Nanobody mutations against ferrous iron transport protein A

The surface of ferrous iron transport protein A covered by this nanobody centred on a hydrophobic stretch near the N-terminus, bordered by a glycine-rich loop, a short helix and the C-terminal strand. All structures here were predicted, and every change in binding was a computer model's judgement of them, with nothing measured.

Target sequence: MIPLIFAKSGDRVRIMRITGGRRCFYRLMQMGLRIGDVVEITQGGGRGPVILKKGNMRLVIGMGMAGKIWVMPLN

Starting nanobody sequence: QVQLQESGGGLVQAGGSLRLSCAASGNISSNNAAGWYRQAPGKERELVAGITGGDYPVYADSVKGRFTISRDNAKNTVYLQMNSLKPEDTAVYYCAVSNSSSGGLNYANTYWGQGTQVTVSS

This is the structural model for those sequences.
Amino acid sequence: MIPLIFAKSGDRVRIMRITGGRRCFYRLMQMGLRIGDVVEITQGGGRGPVILKKGNMRLVIGMGMAGKIWVMPLN
Amino acid sequence: QVQLQESGGGLVQAGGSLRLSCAASGNISSNNAAGWYRQAPGKERELVAGITGGDYPVYADSVKGRFTISRDNAKNTVYLQMNSLKPEDTAVYYCAVSNSSSGGLNYANTYWGQGTQVTVSS
């Protein structure tokens, strides 16, 4: 597993775990993301926010939150 | 060819400190993501600290507040300052550097060091 902030563009990842406590978990849920979701990284590399795609939905994840979301690369 | 050389491991009493160094050689950018993994006997290798190409540090909860990752780009060297060490920090510590300036620290696109033993006695 790696923090989401370390995923690169083109990666498909599964959301495995959140380390940021209840506030981080609640915010992830408000954005429509859940543990077990598979998402595609459209902008990554750790130099700014992570942009990801879940189905037709595009989401921007700030660097702080991207460091608290742990993922398993699938590709 | 890229090679990573870890140093700074050893035996230390609980509450003590160690500083790990990882010197990178070969054709690699100093702007690549880098990190420290550890593996205790019978456990999976886990990321304890990483630093992005944009110098953003990330820590596992188990070491947050005690460990600090940093790097010196002029020397192509990544450091892990380990303070307030506990027996549960005992593991082989591996340096990891991404093989791409746009990449992460997954196993598929990562250069690995040979590891350095850290042992914390009670």
């Amino acid at each position: 597993m790696i923090p989401l902030i370390f995923a690169k563009s083109g990666d498909r990842v599964r959301i495995m775990r959140i380390t940021g406590g209840r506030r981080c978990f609640y915010r992830l849920m408000q954005m429509g993301l859940r543990i077990g979701d598979v998402v595609e990284i459209t902008q990554g590399g750790g130099r700014g926010p992570v942009i990801l795609k879940k189905g037709n939905m595009r989401l921007v994840i700030g660097m702080g939150m991207a460091g608290k979301i742990w993922v398993m690369p699938l590709n | 060819q890229v090679q990573l050389q870890e140093s700074g491991g050893g035996l230390v009493q609980a509450g003590g400190s160690l500083r790990l160094s990882c010197a990178a050689s070969g054709n690699i950018s100093s702007n690549n993501a880098a990190g420290w993994y550890r593996q205790a006997p019978g456990k999976e290798r886990e990321l304890v600290a990483g630093i992005t190409g944009g110098d953003y540090p990330v820590y596992a909860d188990s070491v947050k507040g005690r460990f600090t990752i940093s790097r010196d780009n002029a020397k192509n060297t990544v450091y892990l300052q380990m303070n307030s060490l506990k027996p549960e920090d005992t593991a082989v510590y591996y340096c990891a550097v991404s093989n791409s300036s746009s990449g992460g620290l997954n196993y598929a696109n990562t250069y690995w060091g040979q590891g350095t033993q850290v042992t914390v006695s009670s």

Numbering runs sequentially along each chain, without an antibody scheme. Mutations were always in the nanobody, and each mutant was built from and compared with the best design so far, the incumbent.

In the starting model, Ala33 of CDR1, framework Leu47, Thr52 and Val58 of CDR2, and Leu105 of CDR3 surrounded target Phe6. The backbone of nanobody Asn31 hydrogen-bonded to target Arg47.

Thr52→Ile/Gly54→Tyr, in CDR2, was predicted to be harmful. Thr52 had lain against target Ile5, Phe6 and Gly46 and hydrogen-bonded to the Gly46 backbone, while Gly54 grazed target Gly46 and Arg47. Isoleucine lacks threonine's hydroxyl, and tyrosine may have crowded the loop, but the mutant could not be placed reliably enough to tell.

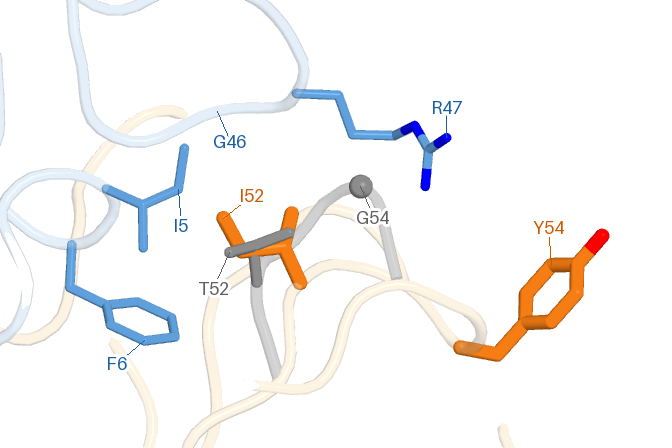
Thr52→Ile/Gly54→Tyr near target Ile5, Phe6, Gly46 and Arg47, with old side chains gray, new ones orange and target residues blue. Here and below, any dashes link polar atoms that lie close in one sampled model; the text goes by what most predictions agree on, which may be fewer bonds.

Tyr56→Phe/Val58→Ala, also in CDR2, brought a predicted gain and became the incumbent. Phe56 kept the tyrosine's contact with target Met63 and traded Ile5 for Gly64. Ala58 still touched target Pro3 and Phe6 but no longer Gly67. Elsewhere, Leu47 reached target Ile2, Ala60 met target Trp70, and the Ser101 backbone bonded to target Arg47. Trimming the two side chains may have let the nanobody settle closer.

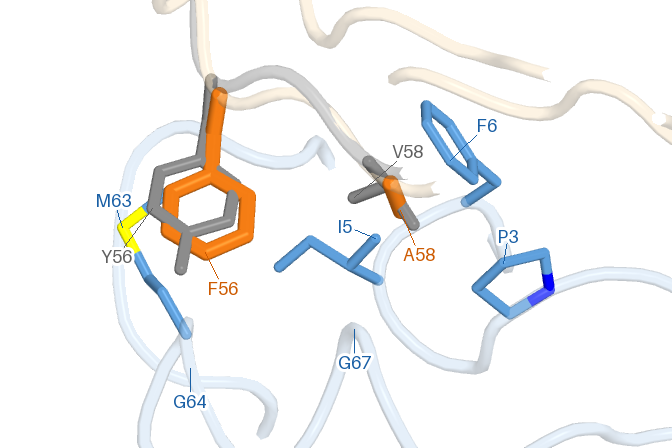
Tyr56→Phe/Val58→Ala with target Pro3, Ile5, Phe6, Met63, Gly64 and Gly67.

Asn106→Arg/Ala108→Leu, in CDR3, was predicted to be harmless but no improvement, and was not kept. Arg106 retained the asparagine's contact with target Pro73 and added a salt bridge to Asp11 and hydrogen bonds to Asn75. It also came near the positive charge of target Lys8, which may have offset these. Neither residue at 108 touched the target consistently.

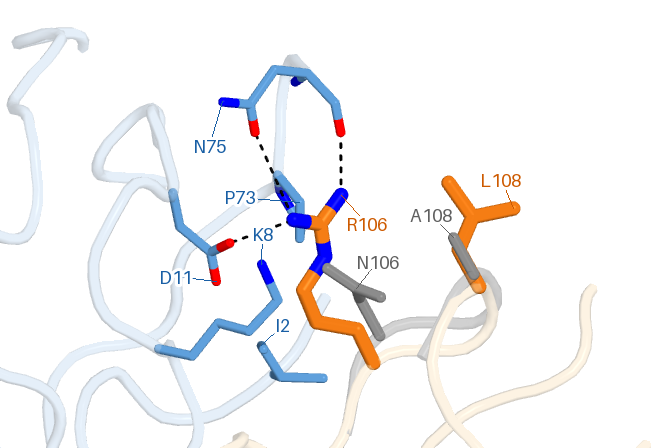
Asn106→Arg/Ala108→Leu with target Ile2, Lys8, Asp11, Pro73 and Asn75.

Ser101→Ala/Asn109→Met, in CDR3, was expected to reduce affinity sharply. Ser101 had bonded to target Arg47 through its backbone, which alanine could also do, and Asn109 had rested against target Lys8. With no dependable model of the mutant complex, the cause stayed unclear.

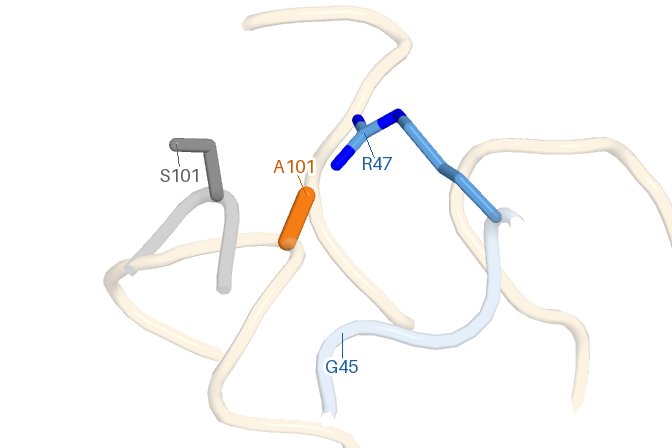
Ser101→Ala near target Gly45 and Arg47, with the mutant laid onto the incumbent's pose.

A large predicted loss came with Asn106→Val/Asn109→Gln, whose binding position was left uncertain. The asparagines had touched target Pro73 and Lys8, respectively. Valine removed a polar group and glutamine lengthened a side chain, but the old contacts did not explain so steep a drop.

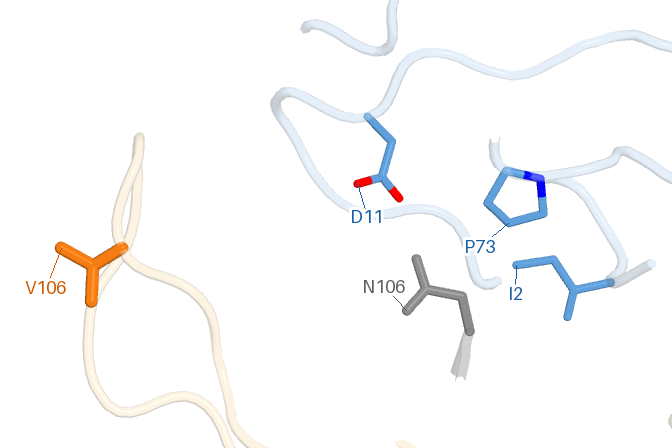
Asn106→Val near target Ile2, Asp11 and Pro73, superposed on the incumbent's pose.

Gly50→Trp/Ala58→Glu, in CDR2, was predicted to be very harmful, and no convincing complex emerged. Gly50 had only brushed target Phe6, and Ala58 had sat on target Pro3 and Phe6. Tryptophan may have found no room there, and glutamate would have put a charge against nonpolar side chains.

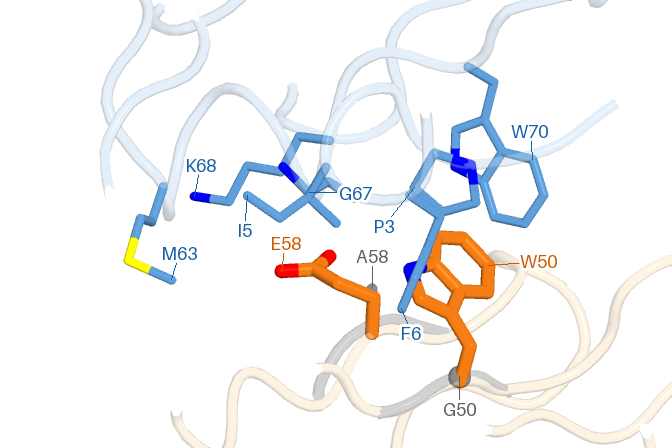
Gly50→Trp/Ala58→Glu near target Pro3, Phe6, Gly67 and Trp70, superposed on the incumbent's pose.

Thr52→Asn/Gly103→Ser was expected to reduce affinity greatly. The model could not settle on a placement. Gly103, in CDR3, had made only slight contact with target Gly45, whereas Thr52 both packed and hydrogen-bonded. Asparagine is polar but lacks threonine's methyl group, so this result and the earlier isoleucine suggested that both features mattered, though neither mutation was tested alone.

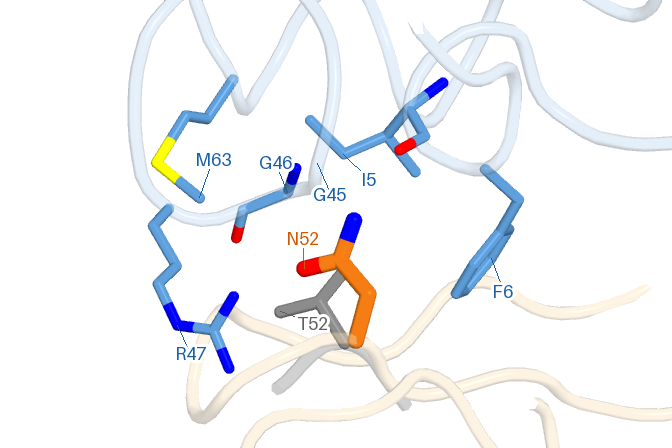
Thr52→Asn near target Ile5, Phe6, Gly46 and Arg47, superposed on the incumbent's pose.

Phe56→Asn/Leu105→Ile gave a heavy predicted loss and no trustworthy structure. Phe56 had covered target Met63 and Gly64, which a small amide would do poorly. Leu105 had packed against target Phe6 and shared a backbone hydrogen bond with it, an arrangement that isoleucine, branching closer to the backbone, may have disturbed.

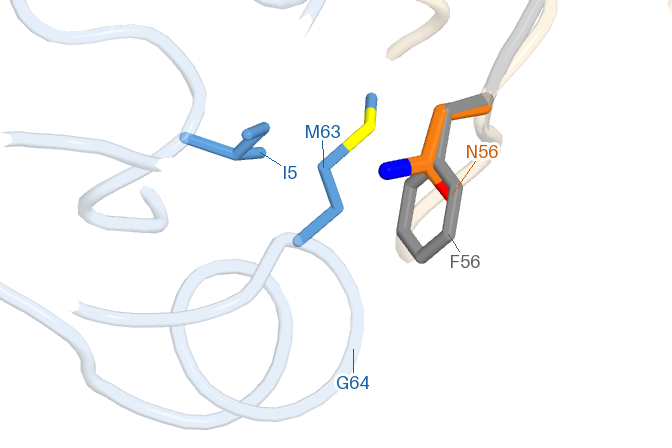
Phe56→Asn near target Ile5, Met63 and Gly64, superposed on the incumbent's pose.

Asn31→Ser/Ser101→Arg, in CDR1 and CDR3, left predicted affinity about unchanged, so the incumbent stayed. Both original residues had made backbone hydrogen bonds to target Arg47, and both replacements merely skimmed it. Those bonds apparently contributed little.

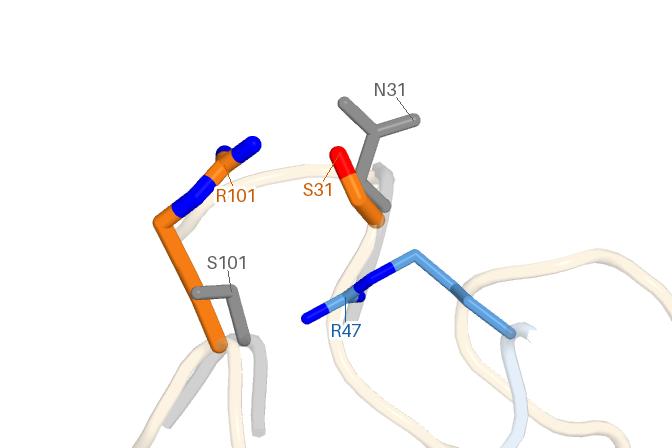
Asn31→Ser/Ser101→Arg beside target Arg47.

Phe56→Leu/Ala58→Ile was predicted to be harmful. Leu56 held target Met63 but lost Gly64, while Ile58 added target Ile5 and Gly67 to the alanine's Pro3 and Phe6. Asn31 packed against target Arg47, and Leu47 exchanged target Ile2 for Phe6. The broader contact at 58 did not pay off, perhaps because its bulk held the framework away from Ile2, or because leucine was a poor substitute for the ring at 56.

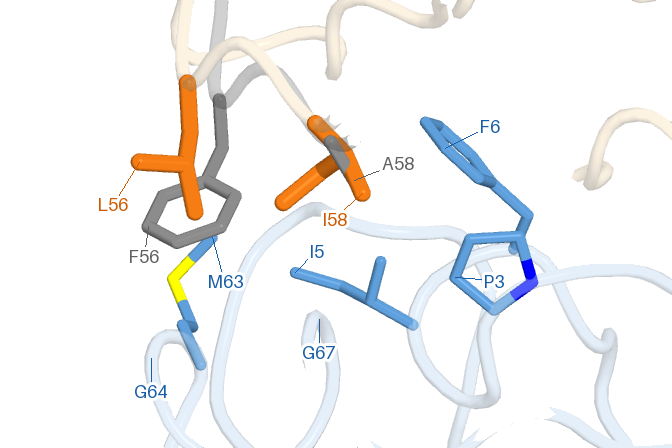
Phe56→Leu/Ala58→Ile with target Pro3, Ile5, Phe6, Met63, Gly64 and Gly67.

Ala108→Leu/Asn109→Trp was expected to enhance affinity and became the incumbent. Leu108 reached target Phe6, where alanine had made no lasting contact, and Trp109 lay on target Ile2 and Phe6 instead of the asparagine's Lys8. The nanobody also shifted. Target Arg47 now bonded to the Asn31 side chain instead of its backbone, and to the Gly53 backbone. Leu47 left target Pro3, Ala58 left target Phe6, and nanobody Lys64 approached the like-charged target Lys68. Since Leu108 had made no contact alongside Arg106, the tryptophan may have drawn it onto this hydrophobic patch.

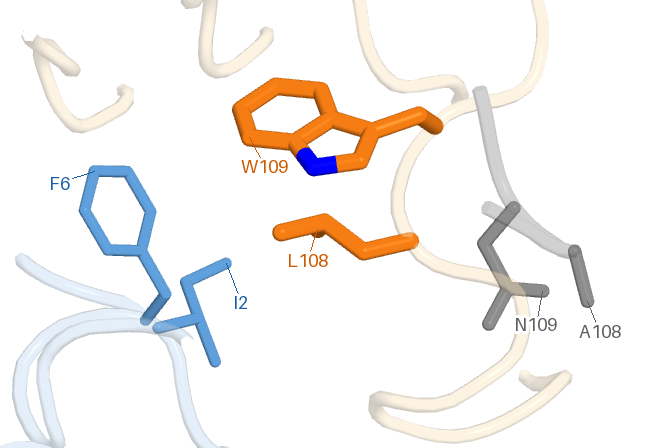
Ala108→Leu/Asn109→Trp with target Ile2 and Phe6, the old nanobody laid onto the new pose.

Gly54→Gln/Ala58→Glu produced a large predicted loss, with no reliable binding position. Gly54 had lightly touched target Gly46 and Arg47, and Ala58 had rested on target Pro3. Glutamate at 58 had again accompanied a steep drop, consistent with a site unsuited to charge, though the lost glycine could also have been responsible.

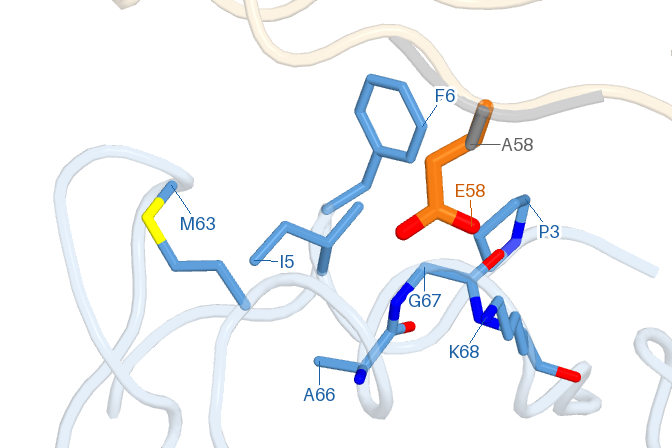
Ala58→Glu near target Pro3, Ile5, Phe6 and Gly67, superposed on the incumbent's pose.

Asn106→Arg/Leu108→Ile was predicted to be helpful and was carried forward. Asn106 had touched target Pro73 and bonded to the Asn75 backbone. Arg106 packed against both and hydrogen-bonded to the backbones of target Pro73, Leu74 and Asn75, a job suited to its long reach and multiple donors. Ile108 added target Ile2 to the leucine's Phe6. Arginine had brought no benefit in the earlier pair, so the gain may have depended on Ile108 or on the shifted pose, in which it avoided target Lys8.

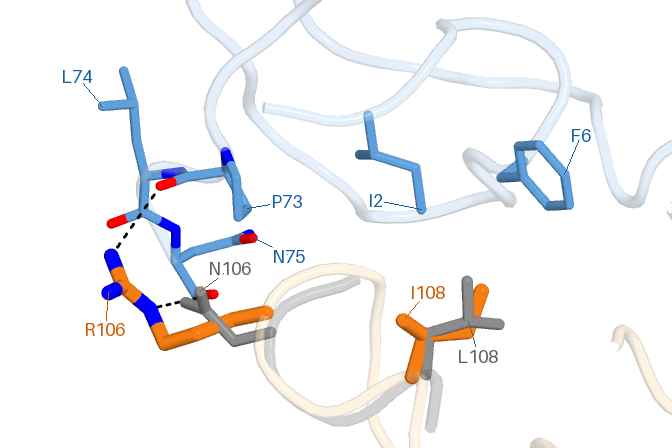
Asn106→Arg/Leu108→Ile with target Ile2, Phe6, Pro73, Leu74 and Asn75.

Gly53→Gln/Gly54→Gln was expected to reduce affinity severely. The Gly53 backbone bond to target Arg47 gave way to packing and a backbone bond between Gln53 and target Gly46. Gln54 lay against target Arg47, which the glycine had hardly touched, and bonded to its backbone. Phe56 and Ala58 also reached target Gly64 and Gly67, respectively. These contacts did not explain the loss; CDR2 may have needed backbone angles that glycine adopts more easily.

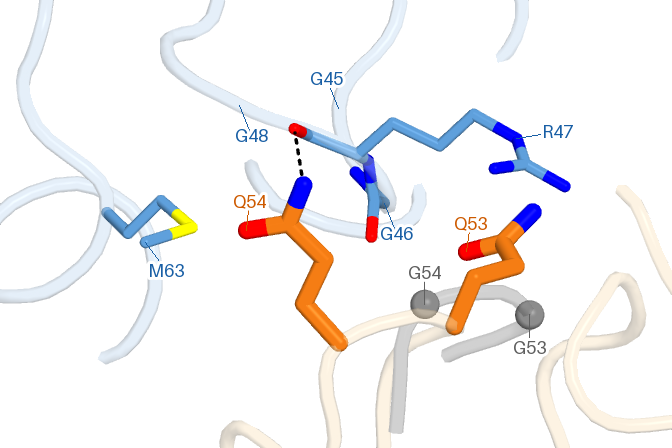
Gly53→Gln/Gly54→Gln with target Gly45, Gly46, Arg47, Gly48 and Met63.

Asn31→Ala/Leu105→His was predicted to be very harmful. Ala31 lost the hydrogen bond to target Arg47. Leu105 had nestled among target Ile2, Phe6, Ala7 and Pro73 with a backbone bond to Asp11, whereas His105 made only a backbone bond to target Lys8. Arg106 lost its bonds to target Leu74 and Asn75, and Leu47 moved from target Ile2 to Pro3. New contacts of Phe56 with target Gly64 and Ile108 with target Lys8 did not compensate. The polar ring was probably a poor fit for the leucine's pocket.

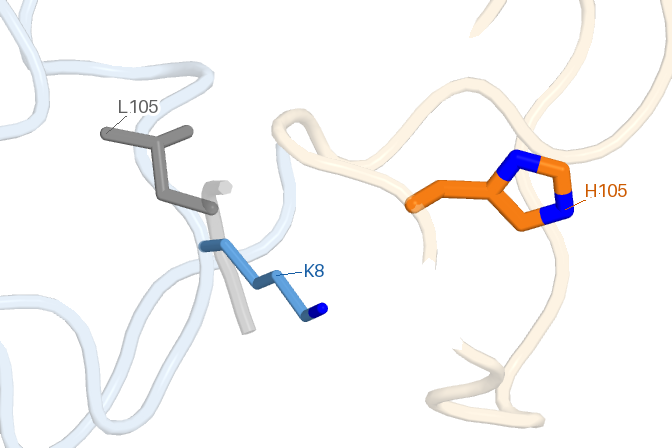
Leu105→His near target Lys8, with the old nanobody laid onto the new pose.

Gly54→Glu/Leu105→Phe led to a steep predicted loss and could not be modelled with confidence. Phenylalanine is hydrophobic but may have been too large for the space between target Ile2, Phe6, Ala7 and Pro73. Glutamate could in principle have paired with target Arg47, yet it also removed the CDR2 glycine.

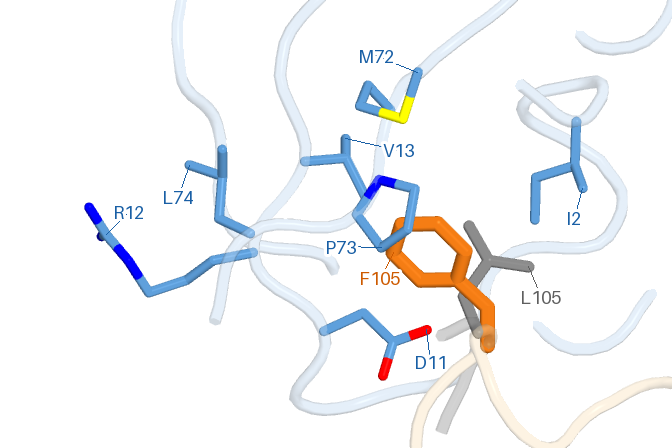
Leu105→Phe near target Ile2, Asp11, Val13, Pro73 and Leu74.

The best design carried Tyr56→Phe/Val58→Ala/Asn106→Arg/Ala108→Ile/Asn109→Trp. It was predicted to bind far better than the starting nanobody, with a confidently modelled interface.

Final nanobody sequence: QVQLQESGGGLVQAGGSLRLSCAASGNISSNNAAGWYRQAPGKERELVAGITGGDFPAYADSVKGRFTISRDNAKNTVYLQMNSLKPEDTAVYYCAVSNSSSGGLRYIWTYWGQGTQVTVSS

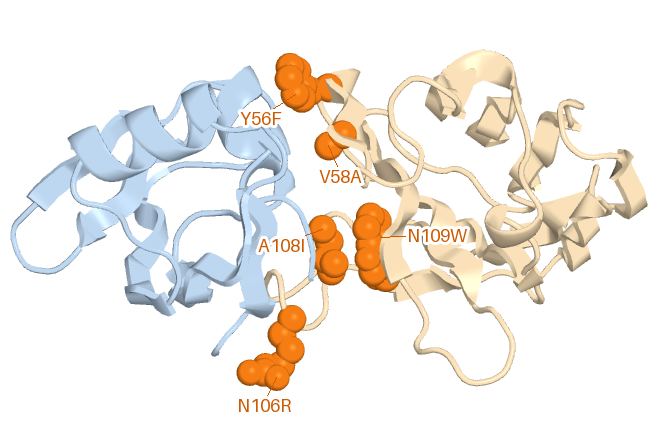
The final complex, with the target pale blue, the nanobody pale orange and the side chains that differ from the start as orange spheres.

Overall, the predictions favored hydrophobic cover for target Ile2 and Phe6, supplied by Leu105, Ile108 and Trp109 with help from Ala33 and Leu47. They favored Thr52 against target Ile5, Phe6 and Gly46, an aromatic ring at 56 over target Met63, and a small nonpolar residue at 58 beside target Pro3. At the edges, the preferred design had Arg106 bonding to the target's C-terminal backbone and Asp61 forming a salt bridge with target Arg17. The changes to avoid were side chains at glycines 50, 53 and 54, charge or extra bulk at 58, and replacement of Thr52 or Leu105, although all were tested in pairs and none could be blamed alone.